Student: The target is the guanosine-3',5'-bis(diphosphate) 3'-pyrophosphohydrolase MESH1: MGSEAAQLLEAADFAAHKHRQQRRKDPEGTPYINHPIGVARILTHEAGITDIVVLQAALLHDTVEDTDTTLDEVELHFGAQVRRLVEEVTDDKTLPKLERKRQQVEQAPHSSPGAKLVKLADKLYNLRDLNRCTPTVFSTLSSKLLHDIRQSS

The starting binder is a nanobody: QVQLQESGGGLVQPGGSLRLSCAASGFTSDPKGMGWVRQAPGEGREWVSAILDYRGRIYYADSVKGRFTIARDNVKNTLYLLMDSLKSDDTAVYYCARVAKTKGSSSSTFQYWGQGTQVTVSS

Here is the predicted structure of the unmutated complex.
Amino acid sequence: MGSEAAQLLEAADFAAHKHRQQRRKDPEGTPYINHPIGVARILTHEAGITDIVVLQAALLHDTVEDTDTTLDEVELHFGAQVRRLVEEVTDDKTLPKLERKRQQVEQAPHSSPGAKLVKLADKLYNLRDLNRCTPTVFSTLSSKLLHDIRQSS
Amino acid sequence: QVQLQESGGGLVQPGGSLRLSCAASGFTSDPKGMGWVRQAPGEGREWVSAILDYRGRIYYADSVKGRFTIARDNVKNTLYLLMDSLKSDDTAVYYCARVAKTKGSSSSTFQYWGQGTQVTVSS
């Protein structure tokens, strides 16, 4: 069970299970699993990312933040490198909102390359999801974000 | 109210075997998994092995694969770690640990640990 295809499917299966009752906040109530899959797809199909650790982290990036998944669970299923990336991209919601924002600003210059890729792809996905209503402004911003993702890889 | 009690540690020679036991009580809900964590002097804690509820997966650290076996007796609510072919590098305090379920948490986890049992492999 060591093939990269199997590793991707295991992460996608885990994420689909954890997000099974979660919906996007769009008017249609899109199943949440579309988001992590879409983020990983941006990395593979648009930024040429093949690093299995980064791709698994993209698939799992909201499991700890939005579900009852713990970082130990991620580590035991997917390894320490994936755990580290997921940890880097997860806010600590046990902290007050102001402290969470302070930590984000303080920690941003120290993010690993893999974490930066996941964060940029996440932002790009979210902007495109909004773009269904105002395409001109978001099209320009989406192009800049994709450029930044490609420069970071 | 939640209690984890480890036993079975001791002093062994390289190549020897030990069986660790962990009796668990006081849990009000099923954990996402249970396992063993070890800590050598001056080092951080390391997951050694775990039984996870999702898909029934069993985890072993690379350093112990093929030498250690984890097992759980659900009737007795007891977790075991069978340790064979012990090496000096296995010397550590071994803790029974629960993989906790934490609603809405981000980077923090809630885990319950026992007091630990010392395993010493002397050469």

With residues numbered sequentially along each chain, where is the site?

Tutor: It spans a target helix carrying D13, F14 and H17, an acidic loop from V64 to T70, and a helix carrying D72, E73, L76 and H77. The binder's CDR2 lies against the helices, while CDR1 and CDR3 reach the loop. All structures and effects on binding here come from computation, not measurement.

Student: Each round is compared with the incumbent, the best design so far. What does Y54L in CDR2 do?

Tutor: It ranks far lower. Y54 rests against target F14, H17 and H77 and hydrogen-bonds to D13 and the F14 backbone. With leucine, no reliable binding arrangement emerges, plausibly because it has neither the broad ring nor the hydroxyl.

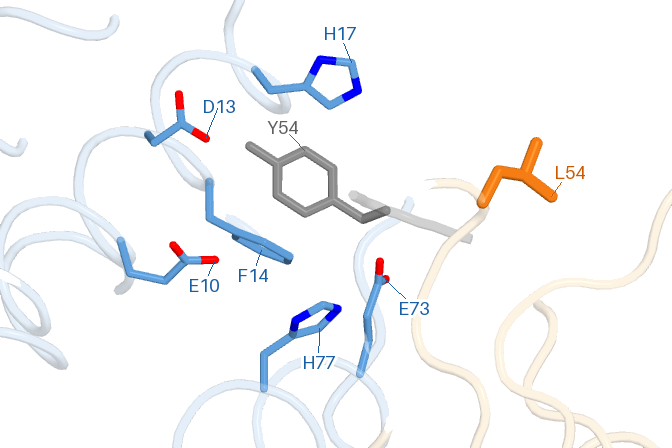
Y54L overlaid on the earlier pose near target D13, F14, H17 and H77, with the old side chain gray, the new orange and target residues blue. Throughout, dashed lines are the polar contacts of just the one model drawn; a bond that most other predictions lack is treated as absent in the text.

Student: What about G104W in CDR3?

Tutor: The ranking hardly moves. Glycine only grazes target E65, T67 and K93, while tryptophan lies against target D92 in a shifted pose. The added bulk brings no net gain, so glycine stays.

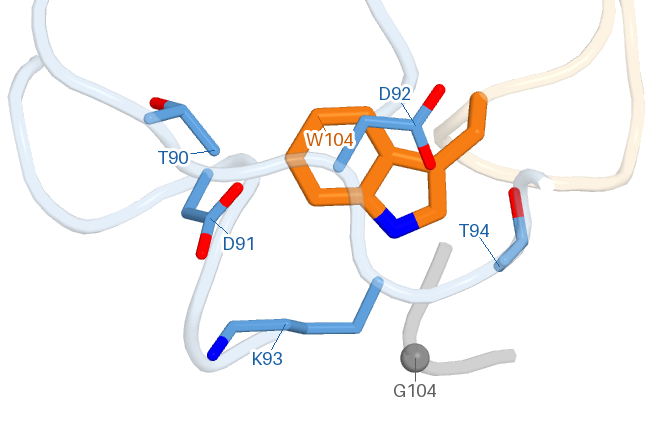
G104W near target D92 and K93, with the old binder overlaid on the new pose.

Student: And Y59D, back in CDR2?

Tutor: That is expected to hurt badly. Y59 covers target L76, and the aspartate variant cannot be placed with confidence. A short, charged side chain is probably a poor partner for leucine's hydrophobic surface.

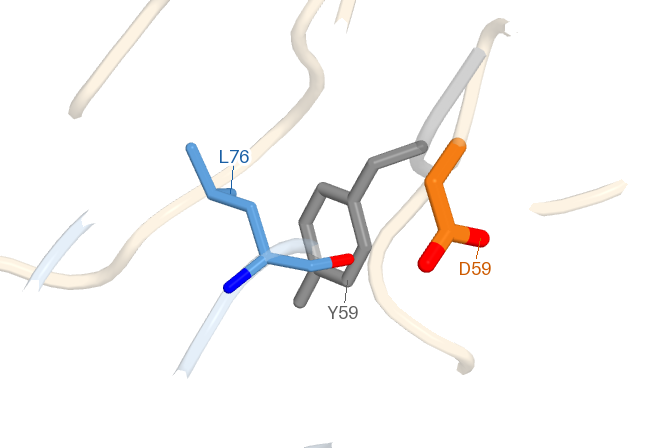
Y59D overlaid on the earlier pose beside target L76.

Student: How does R55Y in the same loop fare?

Tutor: It ranks about level and is not kept. The salt bridge to target D13 becomes a hydrogen bond plus packing. Elsewhere, CDR3 gains contacts with target D66, D68 and T70, while binder K32 loses packing on target D68 and E73. These trades may cancel.

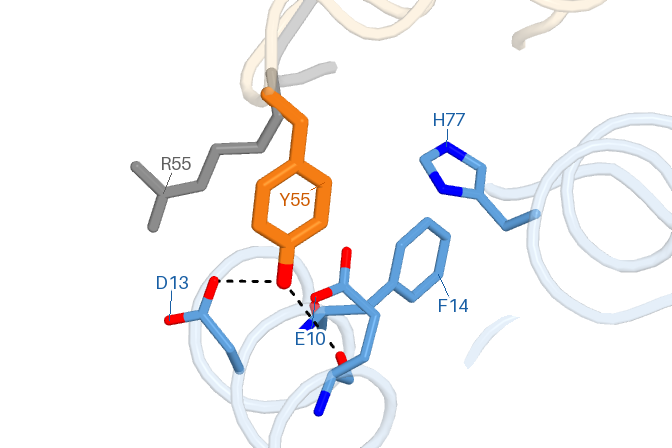
R55Y near target E10, D13, F14 and H77.

Student: What happens with A50Q at the start of CDR2?

Tutor: It ranks lower. Alanine sits against target L76, whereas glutamine finds no lasting partner. Binder D53 gains a salt bridge to target K18 but also approaches the like-charged D68. The longer, polar side chain seems to fit poorly here.

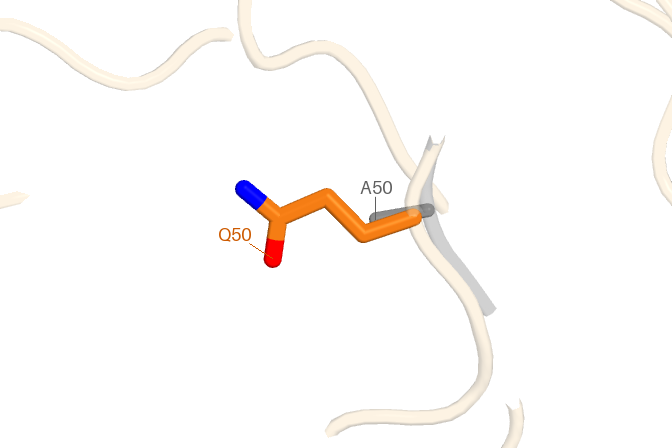
A50Q with the old binder overlaid on the new pose and no target residue close enough to draw.

Student: Suppose L52V and D53K in CDR2 come together with T109Q in CDR3?

Tutor: The combination ranks far lower, with no dependable pose. In the incumbent, L52 meets target L76 and H77, and T109 meets target T70 and L71. D53 sits near the like-charged target E73, so lysine looks attractive on paper. Lost packing might outweigh that, but no single change can be blamed.

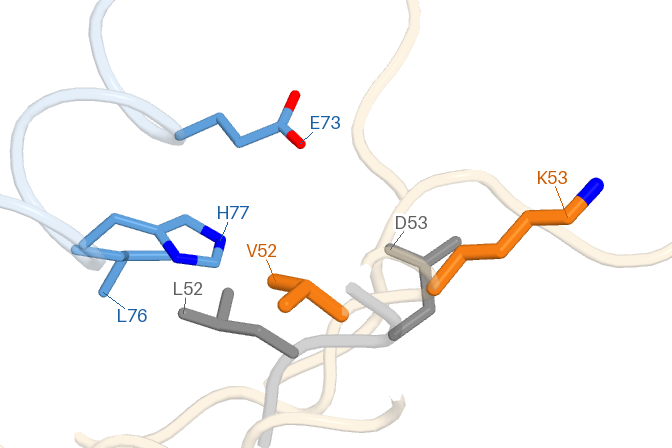
L52V and D53K near target E73, L76 and H77.

Student: What does S107T in CDR3 do?

Tutor: This change is expected to help, and it enters the incumbent. Serine just brushes target L71, and threonine holds no steady contact. The like-charge pairing of binder D53 with target E73 disappears, but local contacts do not explain the gain.

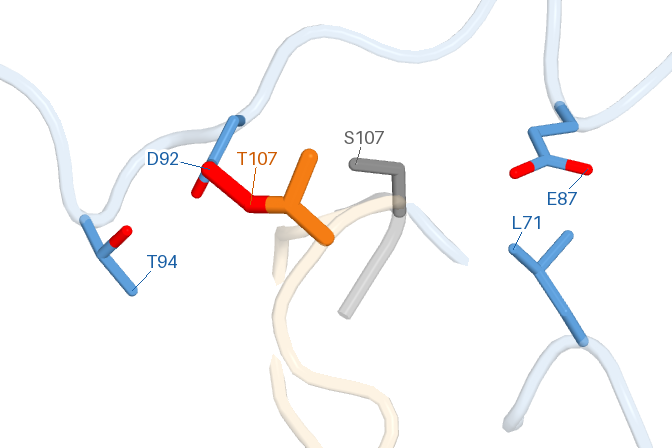
S107T near target L71, E87, D92 and T94.

Student: How about G33L in CDR1?

Tutor: It makes little difference, so glycine remains. G33 has no stable contact, and leucine merely skims target T70, D72, E73 and L76. CDR3 gains packing on target T67 and T69, perhaps offset by packing lost on E73 and L76.

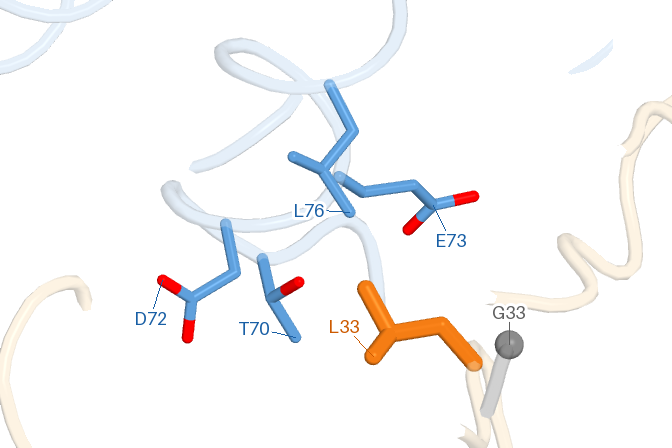
G33L near target T70, D72, E73 and L76.

Student: And if the new CDR3 threonine changes again, as T107L?

Tutor: The two rank about equally, and threonine stays. Leucine settles against target L71, where threonine has no regular partner. An added contact need not improve a design.

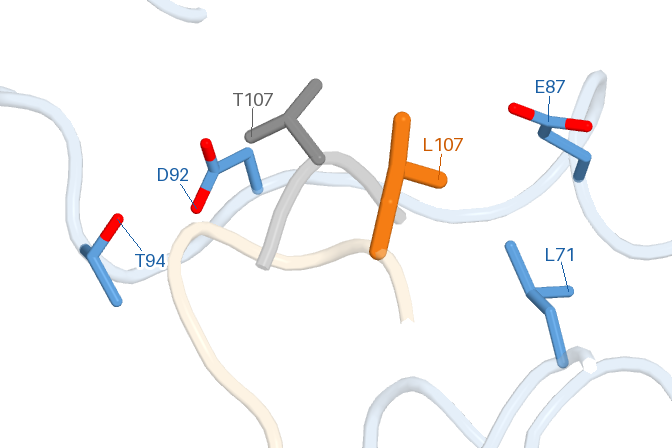
T107L near target L71, E87, D92 and T94.

Student: What does R55Y do on this incumbent?

Tutor: Here it ranks far lower. The salt bridge to target D13 is removed, and no convincing pose remains. The same change is neutral in the starting design, which differs only by S107T. The contacts do not explain that contrast, but it warns against assuming that tolerance carries over between designs.

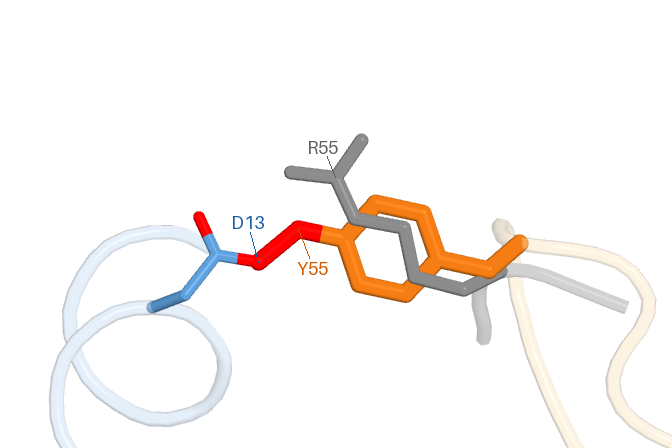
R55Y beside target D13.

Student: What comes of D53P in CDR2 with T109S and F110E in CDR3?

Tutor: Together they rank higher, and all three are carried forward. None of the replaced residues has a steady contact in the incumbent. P53 now rests on target E73, while S109 and E110 remain unengaged. The binder's Y54 backbone gains a hydrogen bond to target E73, and binder K101 engages target V64 and D68, though binder K32 loses packing. Proline may brace CDR2 while removing an acid from an acidic neighborhood, but this round cannot apportion credit.

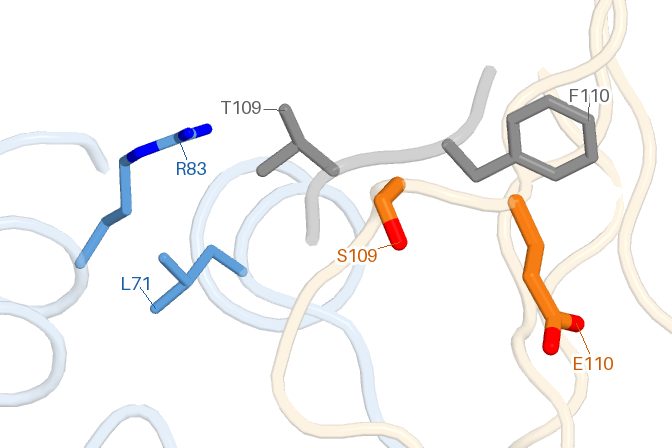
T109S and F110E near target L71 and R83.

Student: What about Y54V in CDR2?

Tutor: It is expected to hurt severely. Tyrosine hydrogen-bonds to target D13 and nestles against F14, H17 and H77, whereas the valine variant has no trustworthy pose. As with leucine, a smaller aliphatic group seems unable to stand in for the ring and its hydroxyl.

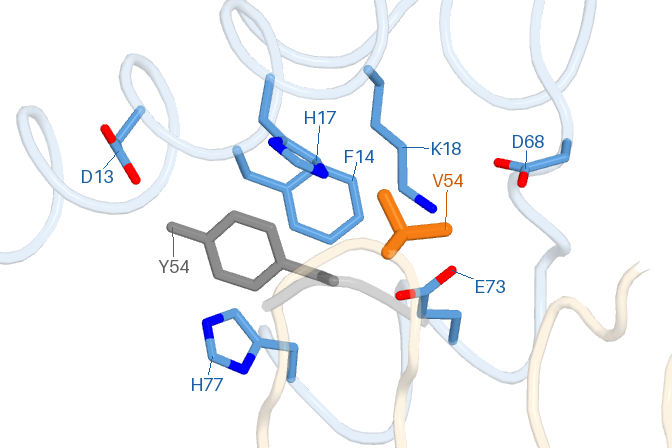
Y54V overlaid on the earlier pose near target D13, F14, H17 and H77.

Student: And Q111Y, toward the end of CDR3?

Tutor: That ranks higher and becomes the incumbent. Glutamine hydrogen-bonds to target D72, while tyrosine both hydrogen-bonds to and lies against T70 and D72. The ring probably helps by adding surface while keeping a polar tip. The gain comes despite binder E110 now lying near the like-charged target D72, and binder K101 also rearranges its hold on the target loop.

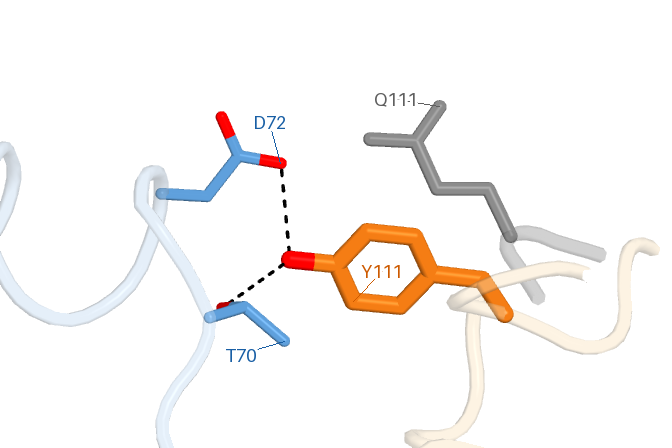
Q111Y beside target T70 and D72.

Student: How does R57S in CDR2 compare?

Tutor: It comes out roughly even, and arginine is retained. R57 leans on target H77 and hydrogen-bonds to its side chain and backbone, while serine scarcely reaches it. Those contacts apparently add little on balance.

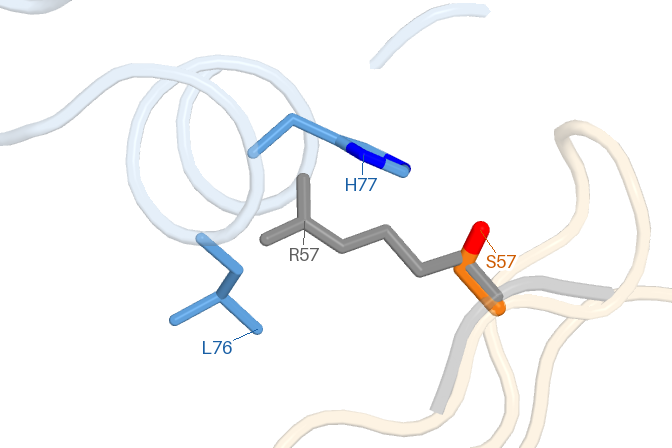
R57S near target L76 and H77.

Student: What is the effect of K32Y in CDR1?

Tutor: It is expected to hurt. Lysine forms a salt bridge with target D68, and tyrosine makes no consistent contact. The pose shifts, with binder R57 gaining a salt bridge to target E10 and binder W47 losing its packing on target D72. Positive charge seems useful beside this acidic loop.

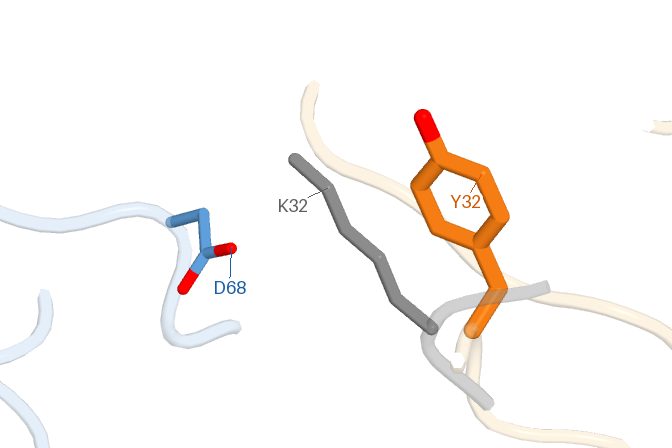
K32Y beside target D68.

Student: What about L52V and Y59V in CDR2, plus G104L in CDR3?

Tutor: That set ranks far lower and yields no credible pose. In the incumbent, L52 and Y59 both cover target L76, and the G104 backbone hydrogen-bonds to that of target T67. The valines may be too short, or leucine may disturb the loop's shape, but the effects cannot be separated.

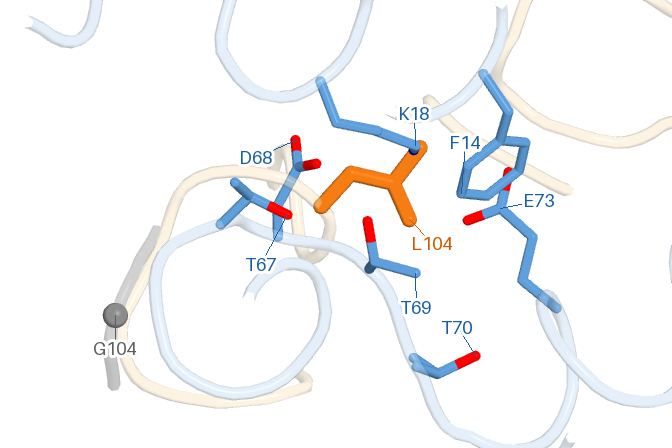
G104L overlaid on the earlier pose near target T67, D68, T69 and T70.

Student: Which design ranks highest overall?

Tutor: The one carrying D53P, S107T, T109S, F110E and Q111Y. It ranks far higher than the start and has a confidently predicted interface. Its sequence is: QVQLQESGGGLVQPGGSLRLSCAASGFTSDPKGMGWVRQAPGEGREWVSAILPYRGRIYYADSVKGRFTIARDNVKNTLYLLMDSLKSDDTAVYYCARVAKTKGSSTSSEYYWGQGTQVTVSS

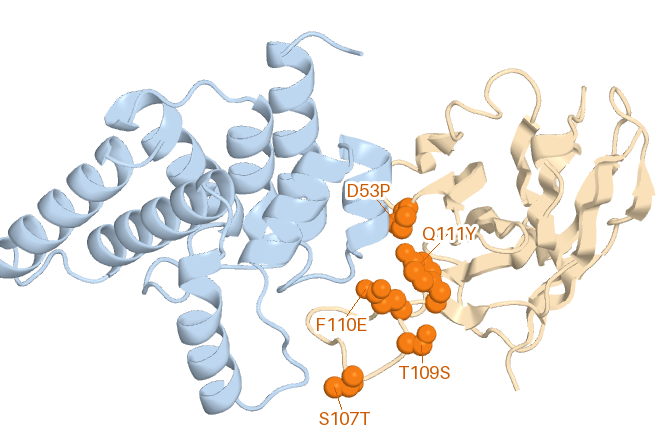
The whole final complex, with the target pale blue, the binder pale orange and side chains that differ from the start as orange spheres.

Student: So what does this target want from a binder?

Tutor: The predictions favor tyrosine at binder position 54, with its ring against target F14, H17 and H77 and a hydrogen bond to D13. They also favor hydrophobic cover for target L76, supplied by the binder's framework W47 and its L52 and Y59, with a small residue at 50. Positive side chains at binder 32 and 55 suit target D68 and D13, respectively, and tyrosine at binder 111 suits target T70 and D72. Binder K101 and G104 hold the target loop's backbone.

Threonine or leucine serves at binder 107, while P53, S109 and E110 are supported only as a group. Serine is tolerated at 57, and extra bulk at 33 or 104 brings no predicted benefit. The predictions argue against small aliphatic residues at 54, aspartate at 59, glutamine at 50 and tyrosine at 32. Replacing R55 is risky, and both combinations containing L52V rank far lower, although that change never appears alone.